The target was Elongator complex protein 6 from Glomeromycetes, possibly a single domain of it.

Target sequence: MSKEDVRKGTAEKEGLDSSLSFPDNNLPPNKKSILITDTLSASGNFLIHHFIVNQIKSDKHVVLVGFSQTFNHYLTIGRKLGVNLTLANQKGLLSFIDGLTSLYSQNSQTDSFSKINSAAEAATTTTTTKTKTNQTSALTCSYSNSLSDSPISKESLQNFYKIIKQIIETRHSSIDDSRVCLIFDDLSVLIYSGFNVRDILGFVKACRMMIEKYNGSLIMLVHADEDVTQSSLDDELGQEILLKSLIYQSEYLLSVRGLGSGFSKDVSGEITIARGPRNQDKWFRPSTLHYKILDNNVQFFVKGFSQVVL

Starting minibinder: MSEDLEDFKEYLRRLLRDDFGYDDDEIGDDLSDDDFFSFVYNASSGLAEILELSKDEFIDLLYRLFKRR

A model of the two together, with the target as the first chain:
């Protein structure tokens, strides 16, 4: 770990990436998964934005699946962080899948999906990306089986997988460098939406196999409320299984949580950066950072030891 | 497959534990090979259905992943 003047921040935007130490220009490693966990008291959303911005500024591709946020959320934050996600979409660097609207739309049938595709075909003369799809933003939306309490099924997850697959495979056939960063924000909302946890894990596994095939990376956000056990029992069990399984299968773990002893005016929370159980990269250095969220940025302060002697 | 069958079955047990969140109690120890492969298929059927694979195709896929690692 270098000089610790960094603690009170004149080089704070660089602190997260220097602690992560990803070898390829601070980009997520190929064929690997990063799991972000957060809590009700300390949101991890700023990490999602960090990874999006790093990909876009490096001219690398993002497939962003918003299960709990609309596109406008990412667009607004992106502008504060110096990127224009509408422009990135037009340049073919960003594909956004509106999982939130698709999951909770009143239409539960394939016919609704057919109507969306028909509207997209009618609008295809105005291309929004450089991909070979020539399709409008309507095709980045997936149908959803929500509303008056129809059970959400494996078929809904299969449809998301097919759309993701089509985007990634179309990109791969058009570009020599097919590296894609797939981002799920977030997977916990799928439990609350009524999906069976084992089906969610099957979906994630299929996506992991796909990013392995195409040298991509996977970033996932999951909620891990350590001190709140009084939610619905079914939801709590599903979240516990989801969290346990994603921890075991991810190579990198970023745990965001509040300060254990209470309130601090100067620190918003802390991030523990750890190696997952299946990660064999022994030179990776676990660390802990404190962070402070400001109006238009996040400051990071090194807290813990960063070197592992093997 | 029979030469590394026990290693493959252990790979499948780890798949169910690590990727699908099953406890050791939920994964049977006394099943015949065919019953064990059927159990694996049923326990991870969401993945097989997403990939549009039959049981035999799915187990074959998992075997190829086991050999590749």
């Amino acid at each position: 770990m270098s000089k610790e003047d960094v603690r009170k921040g004149t080089a704070e935007k660089e602190g997260l990436d220097s602690s992560l130490s990803f070898p390829d220009n601070n980009l997520p490693p190929n064929k690997k998964s990063i799991l972000i966990t957060d809590t009700l008291s300390a949101s991890g959303n700023f990490l999602i934005h960090h990874f999006i911005v790093n990909q876009i500024k490096s001219d690398k591709h993002v497939v962003l699946v918003g299960f709990s946020q609309t596109f406008n959320h990412y667009l607004t934050i992106g502008r504060k962080l110096g990127v224009n996600l509408t422009l990135a979409n037009q340049k073919g660097l960003l594909s956004f899948i509106d999982g939130l609207t698709s999951l909770y739309s009143q239409n539960s049938q394939t016919d609704s999906f057919s109507k969306i595709n028909s509207a997209a075909e009618a609008a295809t003369t105005t291309t929004t990306t450089k991909t070979k799809t020539n399709q409008t933003s309507a095709l980045t939306c997936s149908y959803s089986n929500s509303l008056s309490d129809s059970p959400i099924s494996k078929e809904s997850l299969q449809n998301f997988y097919k759309i993701i697959k089509q985007i990634i495979e179309t990109r791969h056939s058009s570009i020599d460098d097919s590296r894609v960063c797939l981002i799920f924000d977030d997977l916990s909302v799928l439990i609350y939406s009524g999906f069976n946890v084992r089906d969610i894990l099957g979906f994630v596994k299929a996506c992991r196999m796909m990013i392995e095939k195409y040298n991509g990376s996977l970033i996932m956000l999951v909620h891990a409320d350590e001190d709140v056990t009084q939610s619905s029992l079914d939801d709590e069990l599903g979240q516990e299984i989801l969290l346990k399984s994603l921890i075991y299968q991810s190579e990198y773990l970023l745990s965001v949580r509040g300060l254990g002893s209470g309130f601090s005016k100067d620190v918003s929370g802390e991030i523990t950066i750890a190696r997952g159980p299946r990660n064999q990269d022994k030179w990776f250095r676990p660390s802990t950072l404190h962070y402070k969220i400001l109006d238009n940025n996040v400051q990071f302060f090194v807290k813990g030891f960063s070197q592992v002697v093997l | 497959m029979s030469e590394d069958l026990e290693d493959f079955k252990e790979y499948l047990r780890r798949l169910l534990r690590d990727d699908f969140g099953y406890d050791d109690d939920e994964i049977g120890d006394d099943l015949s090979d065919d019953d064990f492969f059927s159990f694996v298929y049923n326990a991870s059927s969401g993945l097989a259905e997403i990939l549009e694979l039959s049981k035999d195709e799915f187990i074959d896929l998992l075997y190829r992943l086991f050999k590749r690692r």

Every structure and binding outcome here was a prediction, with no experimental measurement behind it.

## Mutant 1: S54D and L65D

It seemed from the prediction that the S54D/L65D mutant bound more strongly than the starting design. In the binder's third helix, Leu65 had rested against the target's Met209, while the aspartate found no steady partner. Neither did loop position 54, before or after. The binder also lost some contact with target Lys154, so the contacts didn't explain the gain. Both mutations were carried forward.

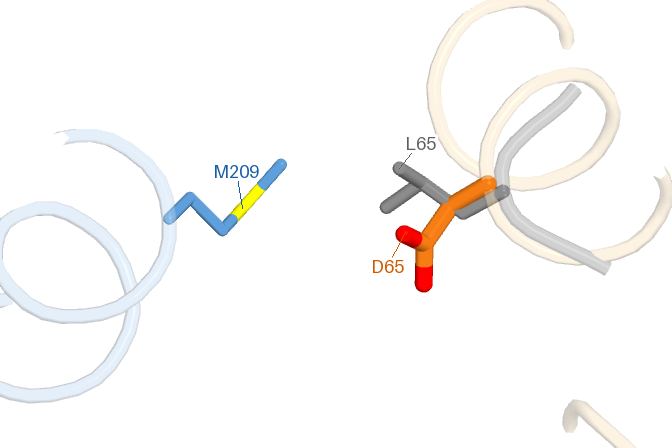
L65D beside target Met209, with the old side chain gray, the new one orange and target residues blue. Here and below, any dashes link polar atoms that lie close in one sampled model; the text counts only contacts that most of the models share.

## Mutant 2: Y22H and E49A

As far as predicted binding went, Y22H with E49A was highly detrimental relative to the best design so far. The binder's loop residue Tyr22 had lain against target Arg198, a contact histidine didn't keep. In the second helix, alanine preserved Glu49's backbone hydrogen bond to target Gln158 but lost its salt bridge to Lys154. The binder shifted, pulling its Asp19 from target Lys205, and we kept neither mutation.

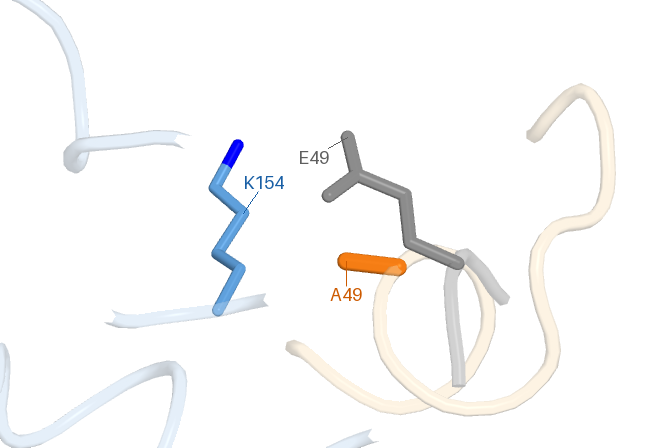
E49A with target Lys154.

## Mutant 3: G46Y and L47E

G46Y and L47E together likely disfavored complex formation, and heavily. In the binder's second helix, Gly46 had grazed target Asp199 and Gly202, while Leu47 nestled against Lys205, Ala206 and Met209. The mutant could not be placed reliably. Perhaps tyrosine lacked room, or glutamate put a charge on a largely nonpolar patch. The pair was dropped.

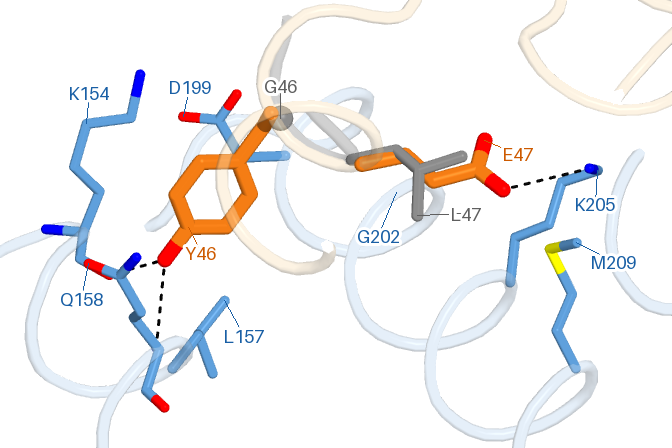
G46Y and L47E amid target residues including Asp199, Gly202, Lys205 and Met209.

## Mutant 4: L15Q and L47Y

One would expect the L15Q/L47Y mutant to bind far more weakly than the best design so far. Leu15, in the binder's first helix, had leaned on target Lys205, whose long stem offers a nonpolar surface. Glutamine merely brushed Tyr248 and Arg278. Binder Tyr47 still reached the target residues leucine had, but the pose moved, and binder Asp19 lost its salt bridge to Lys205. Neither mutation stayed.

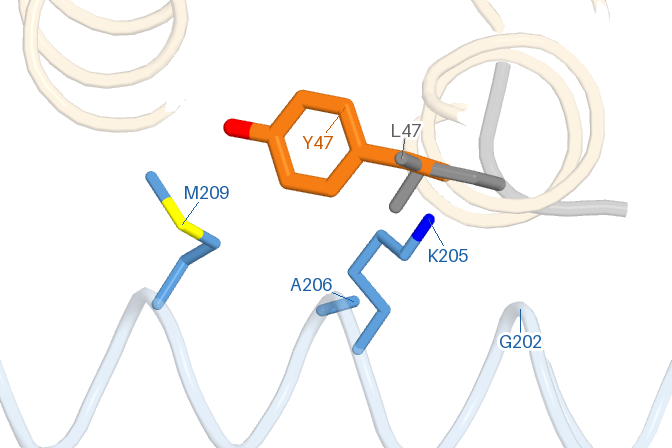
L47Y with target Gly202, Lys205, Ala206 and Met209.

## Mutant 5: Y22N and L47I

Following Y22N and L47I, the complex showed severely impaired predicted binding. Binder Asn22 lost the tyrosine's contact with target Arg198, and Ile47 touched Lys205 and Ala206 but no longer Met209. Again the binder shifted. Isoleucine is as greasy as leucine but branches nearer the backbone, so shape may have mattered, though the loss of Tyr22 could also have been responsible. We set both aside.

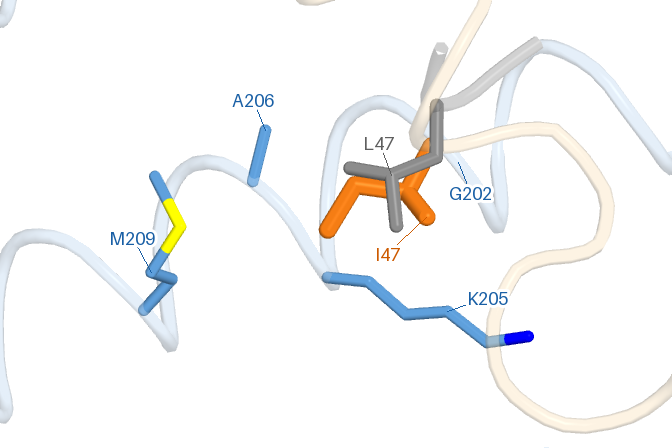
L47I with target Gly202, Lys205, Ala206 and Met209.

## Mutant 6: E26P and S45A

Next came E26P with S45A, which diminished predicted binding. The binder's Glu26, in a loop, had only skimmed target Arg198, and Ser45, in the second helix, had only skimmed Lys154. Neither replacement held a contact. Such faint touches explained little, although proline may have constrained the loop. The best design so far stood.

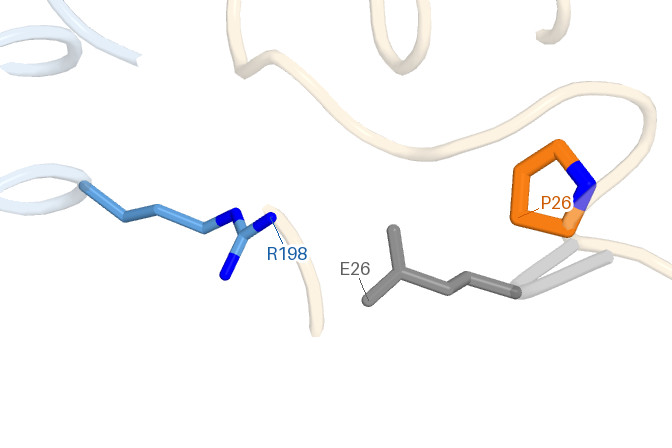
E26P near target Arg198.

## Mutant 7: D19E and Y22N

The modelled D19E/Y22N mutant seemed to bind less strongly than the best design so far. Asp19, in the binder's first helix, had formed a salt bridge with target Lys205; the longer glutamate hydrogen-bonded to Tyr248 instead. Asn22 again had no steady partner, and as the pose changed, binder Phe20 left target Leu201 and Gly202. Preserving the charge hadn't preserved the arrangement, and both mutations were discarded.

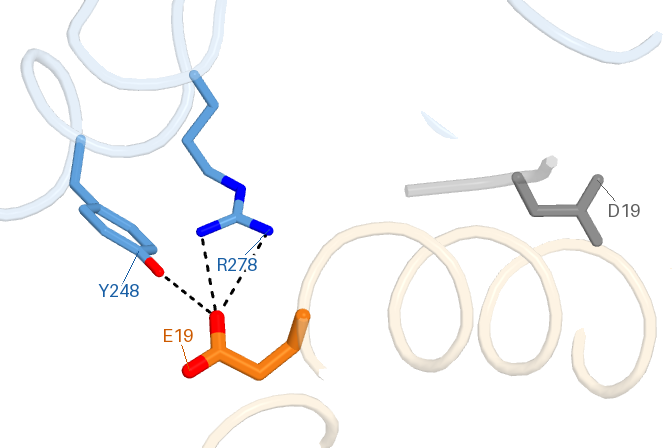
D19E with target Tyr248 and Arg278, the old binder laid onto the new pose.

## Mutant 8: I50L and L61K

For predicted binding, I50L with L61K was detrimental. In the binder's second helix, Ile50 had fitted against target Gln158, Tyr161 and Phe203; leucine traded Phe203 for Ala206. In the third helix, lysine gave up Leu61's contact with target Met209. Binder Leu51 also lost Tyr161, and Asp23 its salt bridge to Lys244. The nonpolar fit had probably loosened, and we left this pair behind.

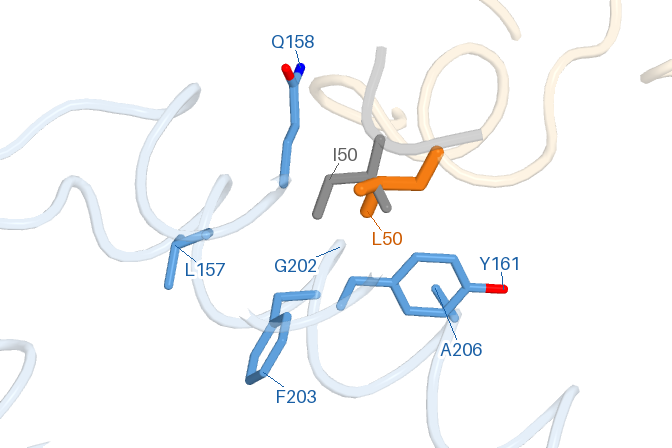
I50L among target residues including Gln158, Tyr161, Phe203 and Ala206.

## Mutant 9: D23Y and L47Y

D23Y combined with L47Y likely disfavored complex formation by a wide margin. No trustworthy pose emerged. An uncharged tyrosine could not replace the salt bridge between the binder's loop residue Asp23 and target Lys244, and a ring at binder position 47 may have fitted poorly beside target Ala206. Neither was retained.

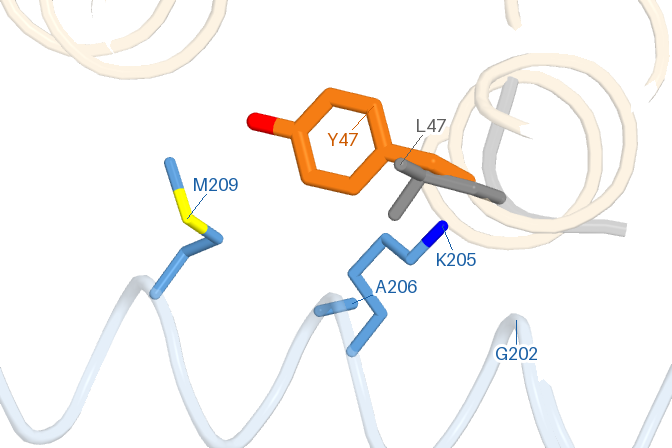
L47Y against target Gly202, Lys205, Ala206 and Met209.

## Mutant 10: L15Y and D19R

One would expect much weaker binding from the L15Y/D19R mutant than from the best design so far. Both original binder residues had engaged target Lys205, and the mutant's placement was uncertain. Arginine reversed the charge facing that lysine, making repulsion plausible, though the bulkier tyrosine could have contributed. This pair went no further.

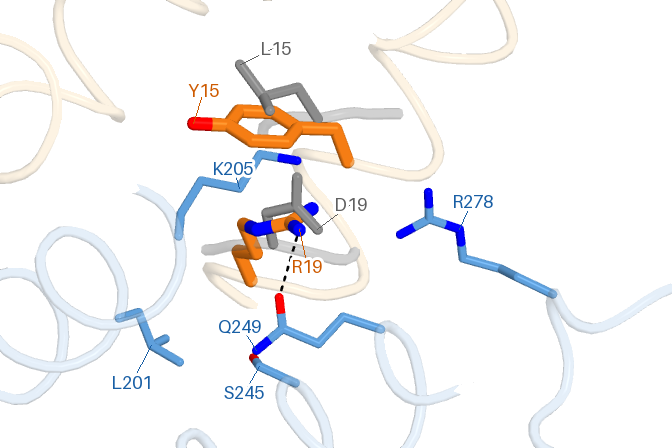
D19R and L15Y with target Leu201, Lys205, Ser245, Gln249 and Arg278.

## Mutant 11: E26G and E49Q

After E26G and E49Q, the modelled complex showed greatly impaired binding. Binder Gly26 lost the faint contact with target Arg198. Gln49 kept the backbone bond to target Gln158 but, being neutral, lacked the salt bridge to Lys154. The binder repositioned, breaking the link between its Asp19 and target Lys205. Lost acidity or a floppier loop might have been the cause, and we kept neither mutation.

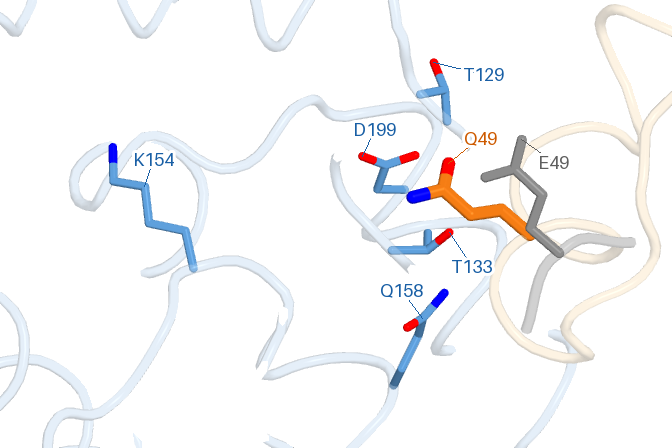
E49Q near target residues including Lys154, Gln158 and Asp199.

## Mutant 12: D18Q and E52Y

Here we examined D18Q with E52Y, and predicted binding fell. In the binder's first helix, Gln18 lay against target Tyr248 in place of Asp18's salt bridge to Arg278. Loop residue Glu52 had paired with target Lys162 and hydrogen-bonded to Gln158, whereas tyrosine hardly reached Gln158. Extra packing by binder Ile50 apparently couldn't offset the lost charge pairs, and the mutant was dropped.

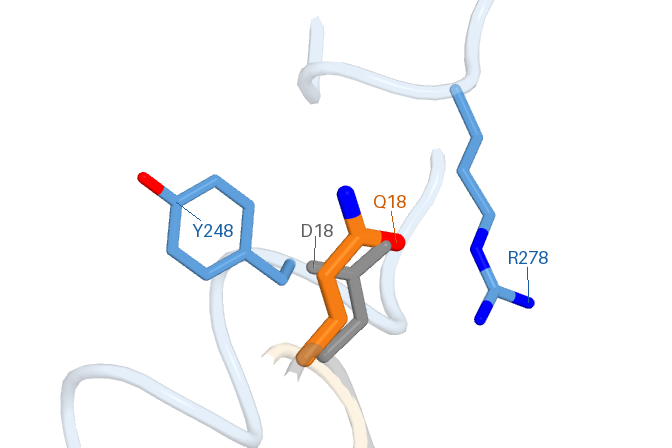
D18Q with target Tyr248 and Arg278.

## Mutant 13: F58H and L61V

The F58H/L61V mutant seemed, as modelled, to bind more strongly than the best design so far. Both positions lay in the binder's third helix. Position 58 had no steady target contact either way, and the smaller Val61 only grazed target Met209, where leucine had packed. Elsewhere, binder Asp18 and Asp19 gained backbone hydrogen bonds to target Ser245 as Gly21 lost its own, and Ile50 reached Leu157. The benefit may thus have been indirect, and both mutations were carried forward.

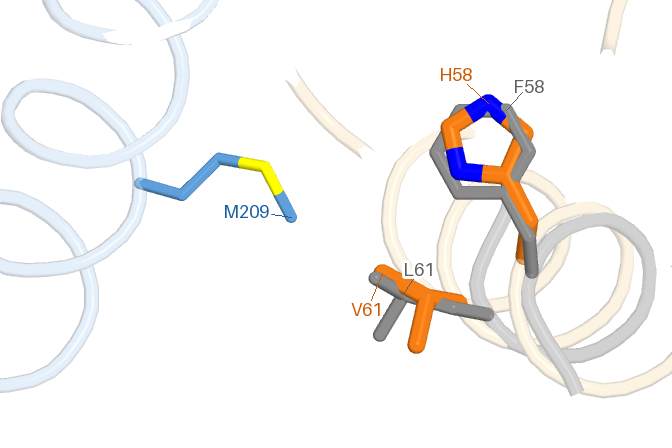
L61V and F58H with target Met209.

## Mutant 14: D23E and E49S

As far as predicted binding went, D23E with E49S was roughly neutral. Binder Glu23 maintained the salt bridge to target Lys244, and Ser49 kept the backbone bond to Gln158. By now Glu49 no longer paired with target Lys154 and sat near the like-charged Asp199, which may be why it could be spared. The best design so far stayed in place.

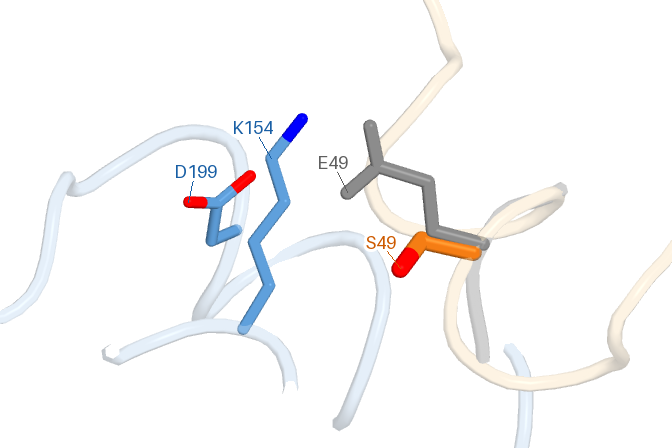
E49S with target Lys154 and Asp199.

## The resulting design

The overall best was mutant 13, carrying S54D, F58H, L61V and L65D. It was predicted to bind far better than the start, with a confidently modelled interface in which binder Asp65 now paired with target Lys205.

Final sequence: MSEDLEDFKEYLRRLLRDDFGYDDDEIGDDLSDDDFFSFVYNASSGLAEILELDKDEHIDVLYRDFKRR

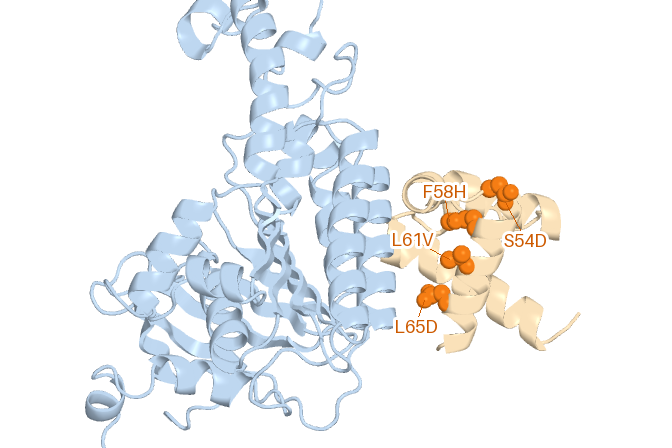
The final complex, with the target pale blue, the binder pale orange and side chains differing from the start as orange spheres.

## What the predictions favored

Because mutations came in pairs, individual preferences remained inferences. The predictions favored a nonpolar center on the binder: Phe20 against target Leu201 and Gly202, Leu15 against Lys205, Leu47 against Lys205, Ala206 and Met209, and Ile50 and Leu51 around Tyr161. Alongside it, Tyr22 covered target Arg198.

Around that center, they favored acids facing the target's basic residues: Asp19 for Lys205 and Arg278, Glu52 for Lys162, and aspartate or glutamate at position 23 for Lys244. Binder positions 18 to 21 and 49 added backbone hydrogen bonds.

The predictions argued against replacing Leu47 or Tyr22, putting a positive charge at position 19, or trading those acids for aromatics. Even conservative swaps at 19, 47 and 50 appeared in mutants predicted to bind more weakly. The third helix offered more freedom, accepting valine at 61 and aspartate at 65, though the mutant with lysine at 61 fared worse.